User: The target is xanthine phosphoribosyltransferase from Pseudomonadota: MHELDQRIRAEAVYLGDGIVKLDSFLNHRIDTLLMTQIGVELARLLIAAGASSVSTVLTAETSGIAPALTTAQALGVPMVFARKKRPATLAAECYQSSARSHTKGEIATLYVSTEFLSRDDRVVIVDDFLGTGETAEALLDLVEQSSATLCGIGYVIEKVYEHGRDHMRKIDAPIVSLARIDIDNEQVVLR

The starting nanobody, numbered sequentially like the target, is: QVQLVESGGGLVQPGGSLRLSCAASGFTLRSYLTSWVRQAPGEGFEWVSSIFWNGIISDGDSAKGRFTTSRDDAKNTLYLQMSNLQPEDTGVYYCATLVRDENGRSEFSWGQGTQVTVSS

The predicted pose of the binder on its target:
Amino acid sequence: MHELDQRIRAEAVYLGDGIVKLDSFLNHRIDTLLMTQIGVELARLLIAAGASSVSTVLTAETSGIAPALTTAQALGVPMVFARKKRPATLAAECYQSSARSHTKGEIATLYVSTEFLSRDDRVVIVDDFLGTGETAEALLDLVEQSSATLCGIGYVIEKVYEHGRDHMRKIDAPIVSLARIDIDNEQVVLR
Amino acid sequence: QVQLVESGGGLVQPGGSLRLSCAASGFTLRSYLTSWVRQAPGEGFEWVSSIFWNGIISDGDSAKGRFTTSRDDAKNTLYLQMSNLQPEDTGVYYCATLVRDENGRSEFSWGQGTQVTVSS
């Protein structure tokens, strides 16, 4: 996606230790026109890669919501986002990602109400970054628990240096990324 | 009933131009994602371009720099202006609209297609 690549070249900030800041248009201040284009392009790439008969878009809160929303709008379907904590408003019956698959950090567990994800769903997962693949694994666990069909996974940015594709379980659905970034001489580069 | 009717295909020489049309009836074209899709003989479908409800256009690699997608909302019609056509552009060109079915699934409704042949 040319427009996204140009913004990454112009505005990405490398903070060291593999951390890339895209806060000016993606993660803190959202460029809404660019975000709409991102959703359109993700939808096109997913369809072209074989995602069909999609019923819902799934993501995790918080940063994945914007690109998932615009992708869902482009596909003409609702989106569902997983919560990081079980809020009092969730139904007693939730799918819950396994805590054993997460040995680190604050993103150990994701929750989705069983009301909004079921075996009749055909799901596309959308997120802003593919890093190490841990969030992807948690979302895949939720899809598996619900017995829904996974139709594809879309990312705005793939950090190729974090090897998330290699860390994820094997799936029978396409994984697409709008931009693939790497680090060279302490600078963000497009691959 | 959703209907899509493509027209404007034909035989052209390499380097030539064609303008394809897709007339929609039974629905408002602007409200949905609609795409141009082509199929070369013996090949699978190739996504040429898509236009979304908000007017944003997403072009596939084959379209960039040579093909222009547009929509006339007053005529409820989608267009594909093709230029510098080459033999590899030969195929049947379809328009397809993404609509949500009774089961909440996004499915394409297809036109019958129009033949484009690029030959000396």
């Amino acid at each position: 996606m040319h427009e996204l690549d140009q913004r990454i070249r112009a505005e990405a900030v490398y903070l060291g230790d593999g951390i890339v800041k895209l806060d000016s248009f993606l993660n803190h201040r959202i460029d809404t026109l660019l975000m709409t284009q991102i959703g359109v392009e993700l939808a096109r790439l997913l369809i072209a890669a074989g995602a069909s008969s999609v019923s819902t878009v799934l993501t995790a809160e918080t940063s994945g919501i914007a690109p998932a929303l615009t992708t869902a709008q482009a596909l003409g379907v609702p989106m569902v986002f997983a919560r990081k904590k079980r809020p009092a408003t969730l139904a007693a019956e939730c799918y819950q990602s396994s805590a054993r698959s997460h040995t680190k950090g604050e993103i150990a567990t994701l929750y989705v109400s069983t009301e909004f994800l079921s075996r009749d769903d055909r799901v596309v997962i959308v997120d802003d970054f593919l890093g190490t693949g841990e969030t992807a694994e948690a979302l895949l666990d939720l899809v598996e628990q619900s017995s829904a069909t996974l139709c594809g996974i879309g990312y705005v940015i793939e950090k190729v240096y974090e090897h998330g594709r290699d860390h994820m379980r094997k799936i029978d659905a396409p994984i697409v990324s709008l931009a693939r970034i790497d680090i060279d001489n302490e600078q963000v580069v497009l691959r | 009933q959703v209907q899509l009717v493509e027209s404007g295909g034909g035989l052209v020489q390499p380097g030539g131009s064609l303008r394809l049309s897709c007339a929609a009836s039974g629905f408002t074209l602007r409200s949905y994602l609609t795409s141009w899709v082509r199929q070369a003989p013996g090949e699978g479908f190739e996504w040429v371009s898509s236009i979304f409800w908000n007017g944003i256009i997403s072009d596939g690699d084959s379209a960039k720099g040579r093909f222009t997608t547009s929509r006339d909302d007053a005529k409820n019609t989608l267009y594909l202006q093709m230029s510098n056509l080459q033999p590899e552009d030969t195929g049947v060109y379809y328009c397809a609209t993404l609509v949500r079915d009774e089961n909440g699934r996004s499915e394409f409704s297809w036109g019958q297609g129009t033949q484009v042949t690029v030959s000396s």

Reply: All outcomes here are predictions drawn from modelled target–binder complexes, with nothing measured.

User: What happens with binder swaps Phe52→Ile + Ser58→Arg + Leu98→Asp + Ser106→Leu? In CDR2, Phe52 touches target Val40 and Ala74, and Ser58 hydrogen-bonds to target Glu41 and Arg44. In CDR3, Leu98 touches target Leu75, and Ser106 hydrogen-bonds to the target backbone at Ser53, Val54 and Leu75.

Reply: Computed binding goes down sharply, so the starting design remains the reference. No reliable pose emerges. Arg58 may repel target Arg44, and Asp98 may bury a charge.

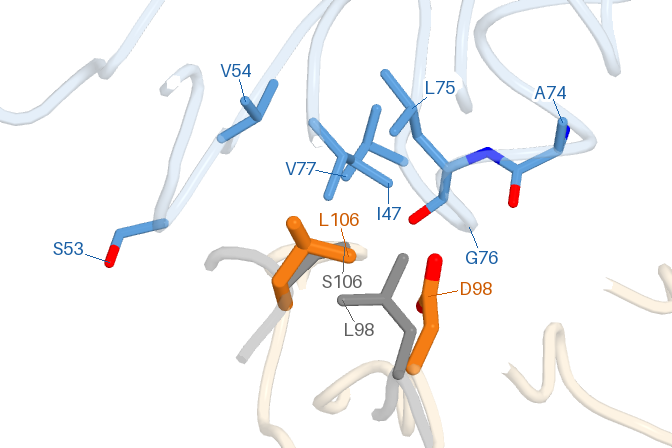
Ser106→Leu and Leu98→Asp are overlaid on the reference pose near target Val54 and Leu75, with old side chains gray, new ones orange and target residues blue. Here and below, any dashes link polar atoms that lie close in one sampled model; the text follows the consensus of the predictions, so the two can differ.

User: And Ser106→Ala + Phe108→Leu? Ser106 makes those backbone bonds, while CDR3's Phe108 rests against target Ile47.

Reply: This mutant ranks far better and becomes the reference. Ala106 keeps the backbone pairing with target Ser53 and Val54 but loses the Leu75 bond, and Leu108 only grazes target Ile47. Binder Trp47 and Ser50 gain contact with target Arg44, and binder Leu98 with target Ile47. Smaller side chains may let the surfaces settle together, though neither swap is isolated.

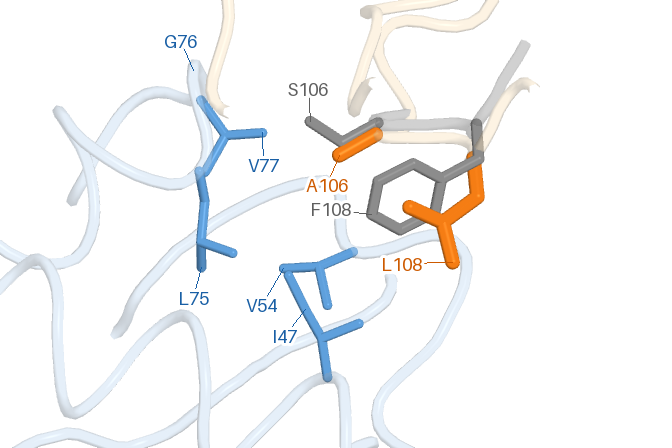
Ser106→Ala and Phe108→Leu appear with target Ile47, Val54 and Leu75.

User: What about Ser58→Glu + Glu107→Tyr? Ser58 bonds to target Glu41 and Arg44, and CDR3's Glu107 to target Ser53.

Reply: The calculation strongly disfavors it and gives no dependable pose. Repulsion between Glu58 and target Glu41 is one possible cause.

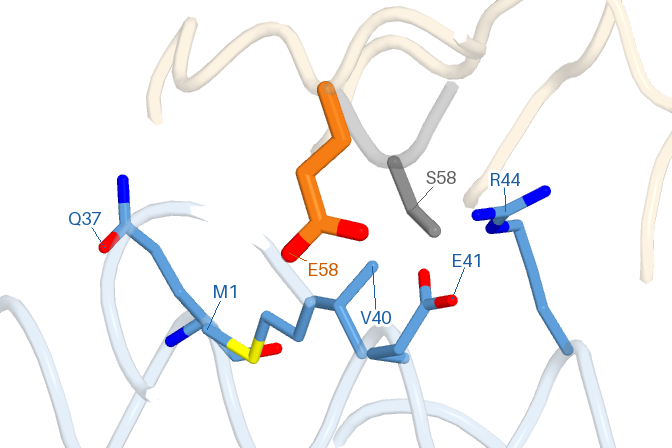
Ser58→Glu is shown beside target Glu41 and Arg44.

User: How does Phe52→Ser + Ser58→Tyr + Leu98→Tyr + Gly104→Ala fare? On the target, Phe52 touches Val40, Gln73 and Ala74, Ser58 bonds as before, Leu98 touches Ile47 and Leu75, and CDR3's Gly104 skims Val54, Ser55 and Val77.

Reply: It ranks far worse, and its placement is uncertain. The two tyrosines might crowd sites that suit smaller residues.

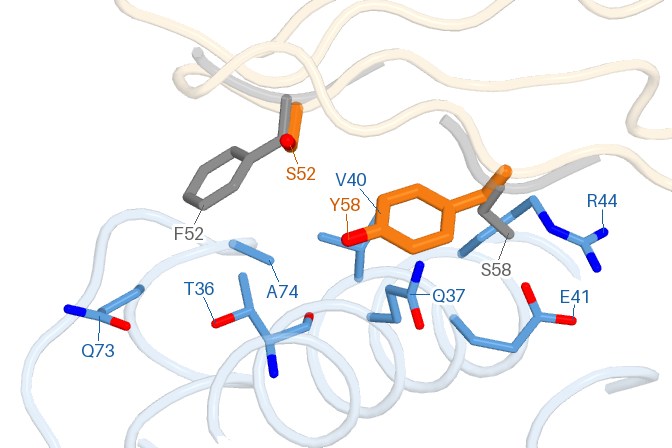
Ser58→Tyr and Phe52→Ser are overlaid on the reference pose near target Val40, Glu41 and Arg44.

User: And Ile56→Val + Gly104→Leu + Arg105→Tyr + Glu107→Tyr? CDR2's Ile56 lies against target Thr36, Gln37 and Val40. Between Gly104 and Glu107, Arg105 touches target Ser53 and Arg122 and bonds to target Asp120's backbone.

Reply: These swaps are predicted to diminish binding greatly. With no trustworthy pose, I can only suggest that reshaping CDR3 disturbs its hydrogen bonds.

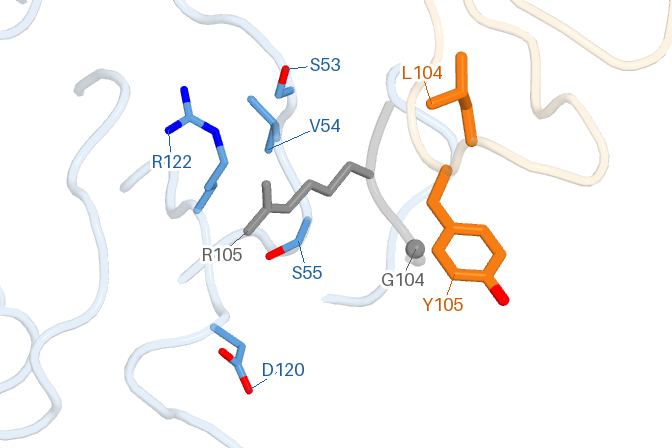
Arg105→Tyr and Gly104→Leu are overlaid on the reference pose near target Ser53, Asp120 and Arg122.

User: What of Arg100→Asn + Gly104→Arg + Ala106→Ser + Glu107→Ser, all in CDR3? Arg100 brushes target Gly76 and Pro78, and the others meet the target around Ser53 and Val54.

Reply: The modelled interface deteriorates. Asn100 and Ser106 add bonds to the target backbone at Gly76 and Leu75, and binder Leu108 settles against target Ile47. Arg104 makes only light contact, while Ser107 loses the bond to target Ser53. That loss may outweigh the gains.

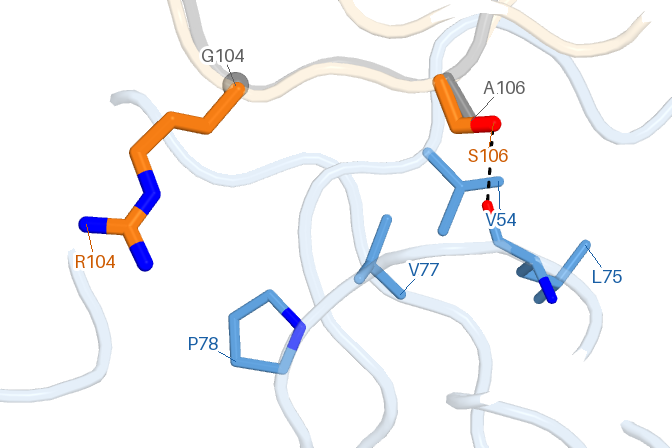
Ala106→Ser and Gly104→Arg appear with target Val54, Leu75 and Val77.

User: What does Ile56→Asn do alone, at the contact with target Thr36, Gln37 and Val40?

Reply: Computed binding goes down steeply, leaving no credible pose. Asparagine is similar in size but polar, so this patch of target helix probably needs a nonpolar partner.

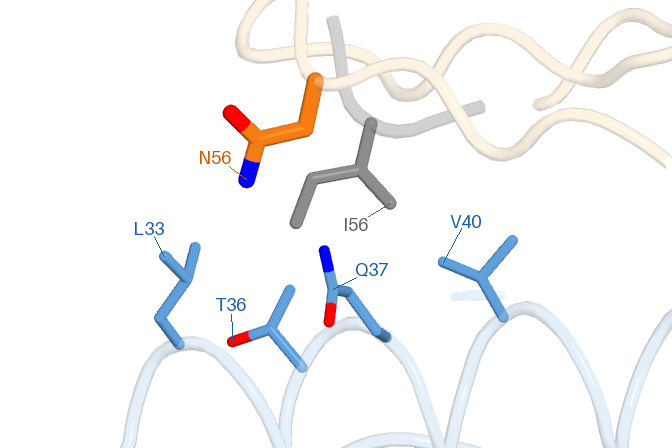
Ile56→Asn is shown beside target Thr36, Gln37 and Val40.

User: And Phe52→Glu + Asn54→Tyr + Ile56→Asp + Leu108→Ile? Phe52 and Ile56 share target Val40, while CDR2's Asn54 grazes target Thr36 and Leu108 grazes target Ile47.

Reply: The mutant is heavily disfavored by the calculation and cannot be placed reliably. Burying two carboxylates near target Val40 is probably costly.

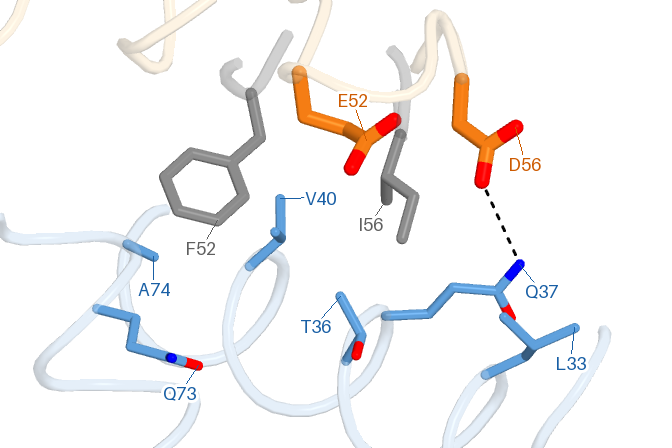
Ile56→Asp and Phe52→Glu appear with target Thr36, Val40 and Ala74.

User: How about Leu33→Phe in the binder's CDR1? The leucine only just reaches target Val40, Ala43, Ile47 and Ala74.

Reply: It ranks about the same, so the reference stays. The ring sits against target Ala43, Arg44, Ile47 and Ala74, and the contacts don't explain why fuller packing brings no gain.

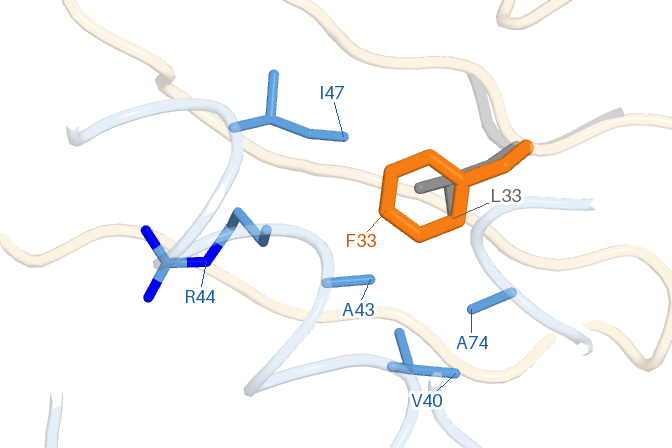
Leu33→Phe is shown with target Ala43, Arg44, Ile47 and Ala74.

User: What about Phe52→Leu + Leu98→Asn? Phe52 meets target Val40, Gln73 and Ala74, and Leu98 meets target Ile47 and Leu75.

Reply: The modelled interface deteriorates markedly. Leu52 loses target Gln73, and Asn98 trades its packing for a bond to target Leu75's backbone. Binder Ser58 gains packing against target Arg44, while binder Trp47 loses it. Removing the nonpolar side chain at 98 is a plausible cause, though not isolated.

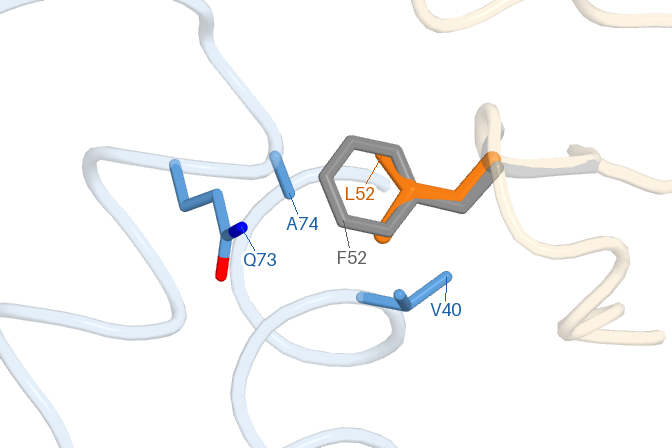
Phe52→Leu appears beside target Val40, Gln73 and Ala74.

User: And Phe52→Ala alone, starting from those same contacts?

Reply: Computed binding goes up, making this the reference. Ala52 retains only target Val40. Target Arg44 loses binder Trp47 but gains packing from binder Ser58 and a bond from binder Asp59's backbone. Removing the ring may let CDR2 sit closer to the helix. The earlier replacements at 52 all came with other swaps, which obscured their own effects.

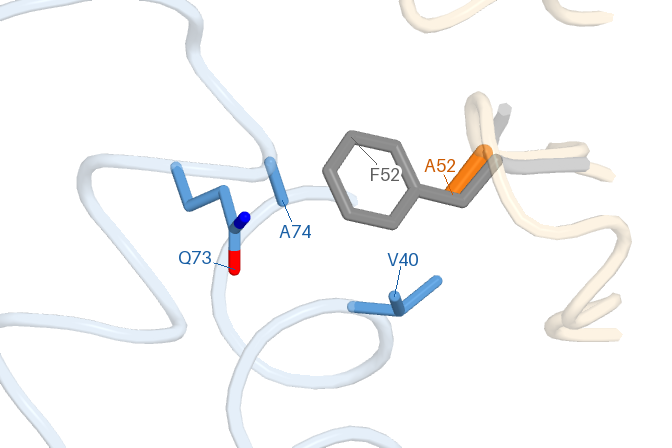
Phe52→Ala appears beside target Val40, Gln73 and Ala74.

User: What happens with Thr28→Pro + Ile56→Val + Asn103→Arg + Ala106→Ser? Thr28 in CDR1 and Asn103 in CDR3 lack steady contacts, Ile56 covers its helix patch, and Ala106 pairs with target Ser53 and Val54.

Reply: Computed binding is essentially unchanged, and the reference stays. Val56 keeps isoleucine's contacts, Ser106 adds the bond to target Leu75, and binder Trp47 regains target Arg44. Pro28 and Arg103 remain unengaged. Valine and serine seem tolerable here, perhaps because they preserve the packing and backbone pairing.

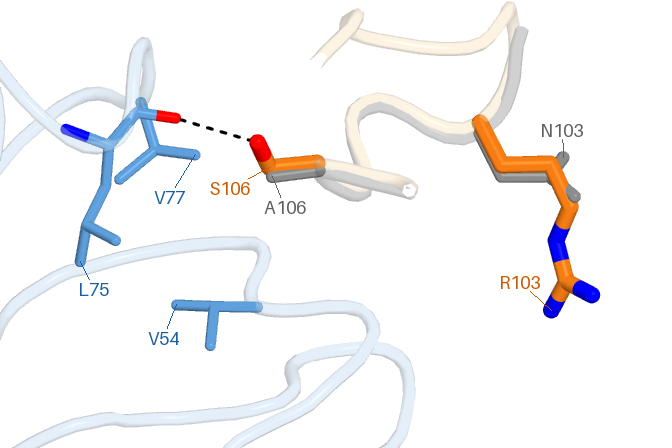
Ala106→Ser and Asn103→Arg are shown with target Val54, Leu75 and Val77.

User: And Leu33→Tyr + Ser50→Gly + Arg105→Tyr + Ala106→Gly? Binder Leu33 skims the patch around target Ala43, CDR2's Ser50 touches target Arg44, and Arg105 and Ala106 bond to the target backbone.

Reply: It ranks far worse, with no convincing pose. Two glycines may loosen the loops, and tyrosine may fail to replace Arg105's bond to target Asp120.

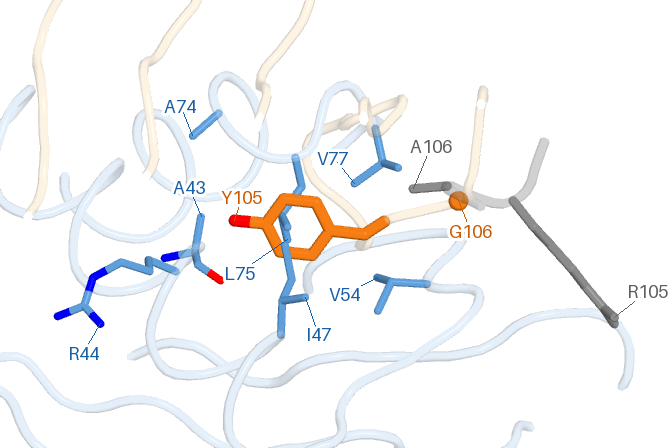
Arg105→Tyr and Ala106→Gly are overlaid on the reference pose, with target Val54, Leu75 and Val77.

User: What about Thr28→Arg alone, where threonine has no lasting contact?

Reply: The ranking holds about level, and the swap is not kept. Arg28 also finds no steady partner, which probably explains it.

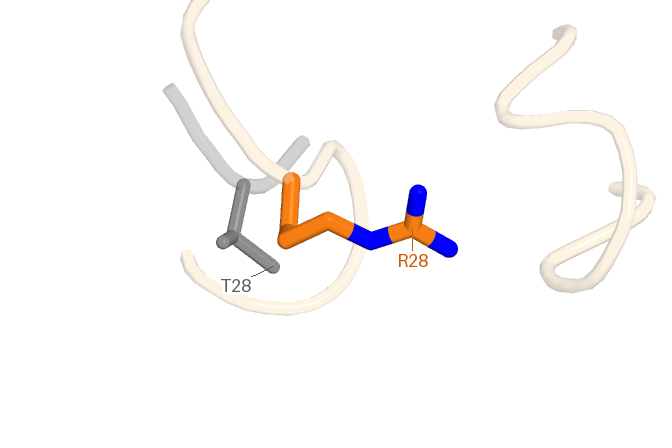
Thr28→Arg is shown with no target residue near enough to draw.

User: And Thr28→Arg + Leu33→Phe + Asp101→Asn + Glu102→Ser? Binder Leu33 has its light contacts, while Thr28 and the two CDR3 acids have no steady ones.

Reply: The combination is predicted to boost binding and becomes the reference. Phe33 lies against target Ala43, Arg44, Ile47 and Ala74, while the other three stay unengaged. Arg28 and Phe33 were each neutral alone, although Phe33 was tried alongside Phe52. The gain might reflect Phe33 fitting better with Ala52, or the removal of two negative charges, but the contacts cannot settle this.

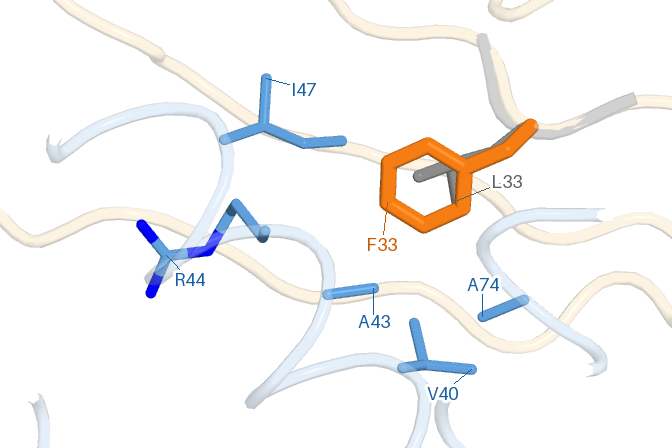
Leu33→Phe appears among target Ala43, Arg44, Ile47 and Ala74.

User: Which design is best overall, and what does this target want?

Reply: The current reference ranks far better than the start and has a confidently modelled interface. It carries Thr28→Arg + Leu33→Phe + Phe52→Ala + Asp101→Asn + Glu102→Ser + Ser106→Ala + Phe108→Leu: QVQLVESGGGLVQPGGSLRLSCAASGFRLRSYFTSWVRQAPGEGFEWVSSIAWNGIISDGDSAKGRFTTSRDDAKNTLYLQMSNLQPEDTGVYYCATLVRNSNGRAELSWGQGTQVTVSS

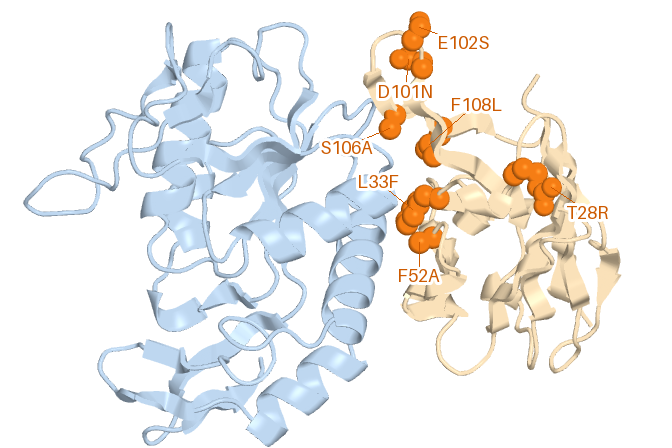
The whole complex shows the target in pale blue, the binder in pale orange and the changed side chains as orange spheres.

The predictions favor nonpolar cover for the target helices around Val40, Ile47 and Leu75. On the binder, that means isoleucine or valine at 56, a small alanine at 52, Trp47 and Leu98, with room for Phe33. Small, polar Ser58 bonds to target Glu41 and Arg44, with binder Ser50 and the Asp59 backbone also meeting that arginine. In CDR3, alanine or serine at 106 pairs with the target backbone at Ser53 and Val54, while Arg105 and Glu107 bond to target Asp120 and Ser53.

The clearest thing to avoid is a polar residue such as asparagine at binder position 56. Bulky or charged residues at 58, polar ones at 98, and replacements for Arg105 or Glu107 are also disfavored, though only combined swaps support those warnings.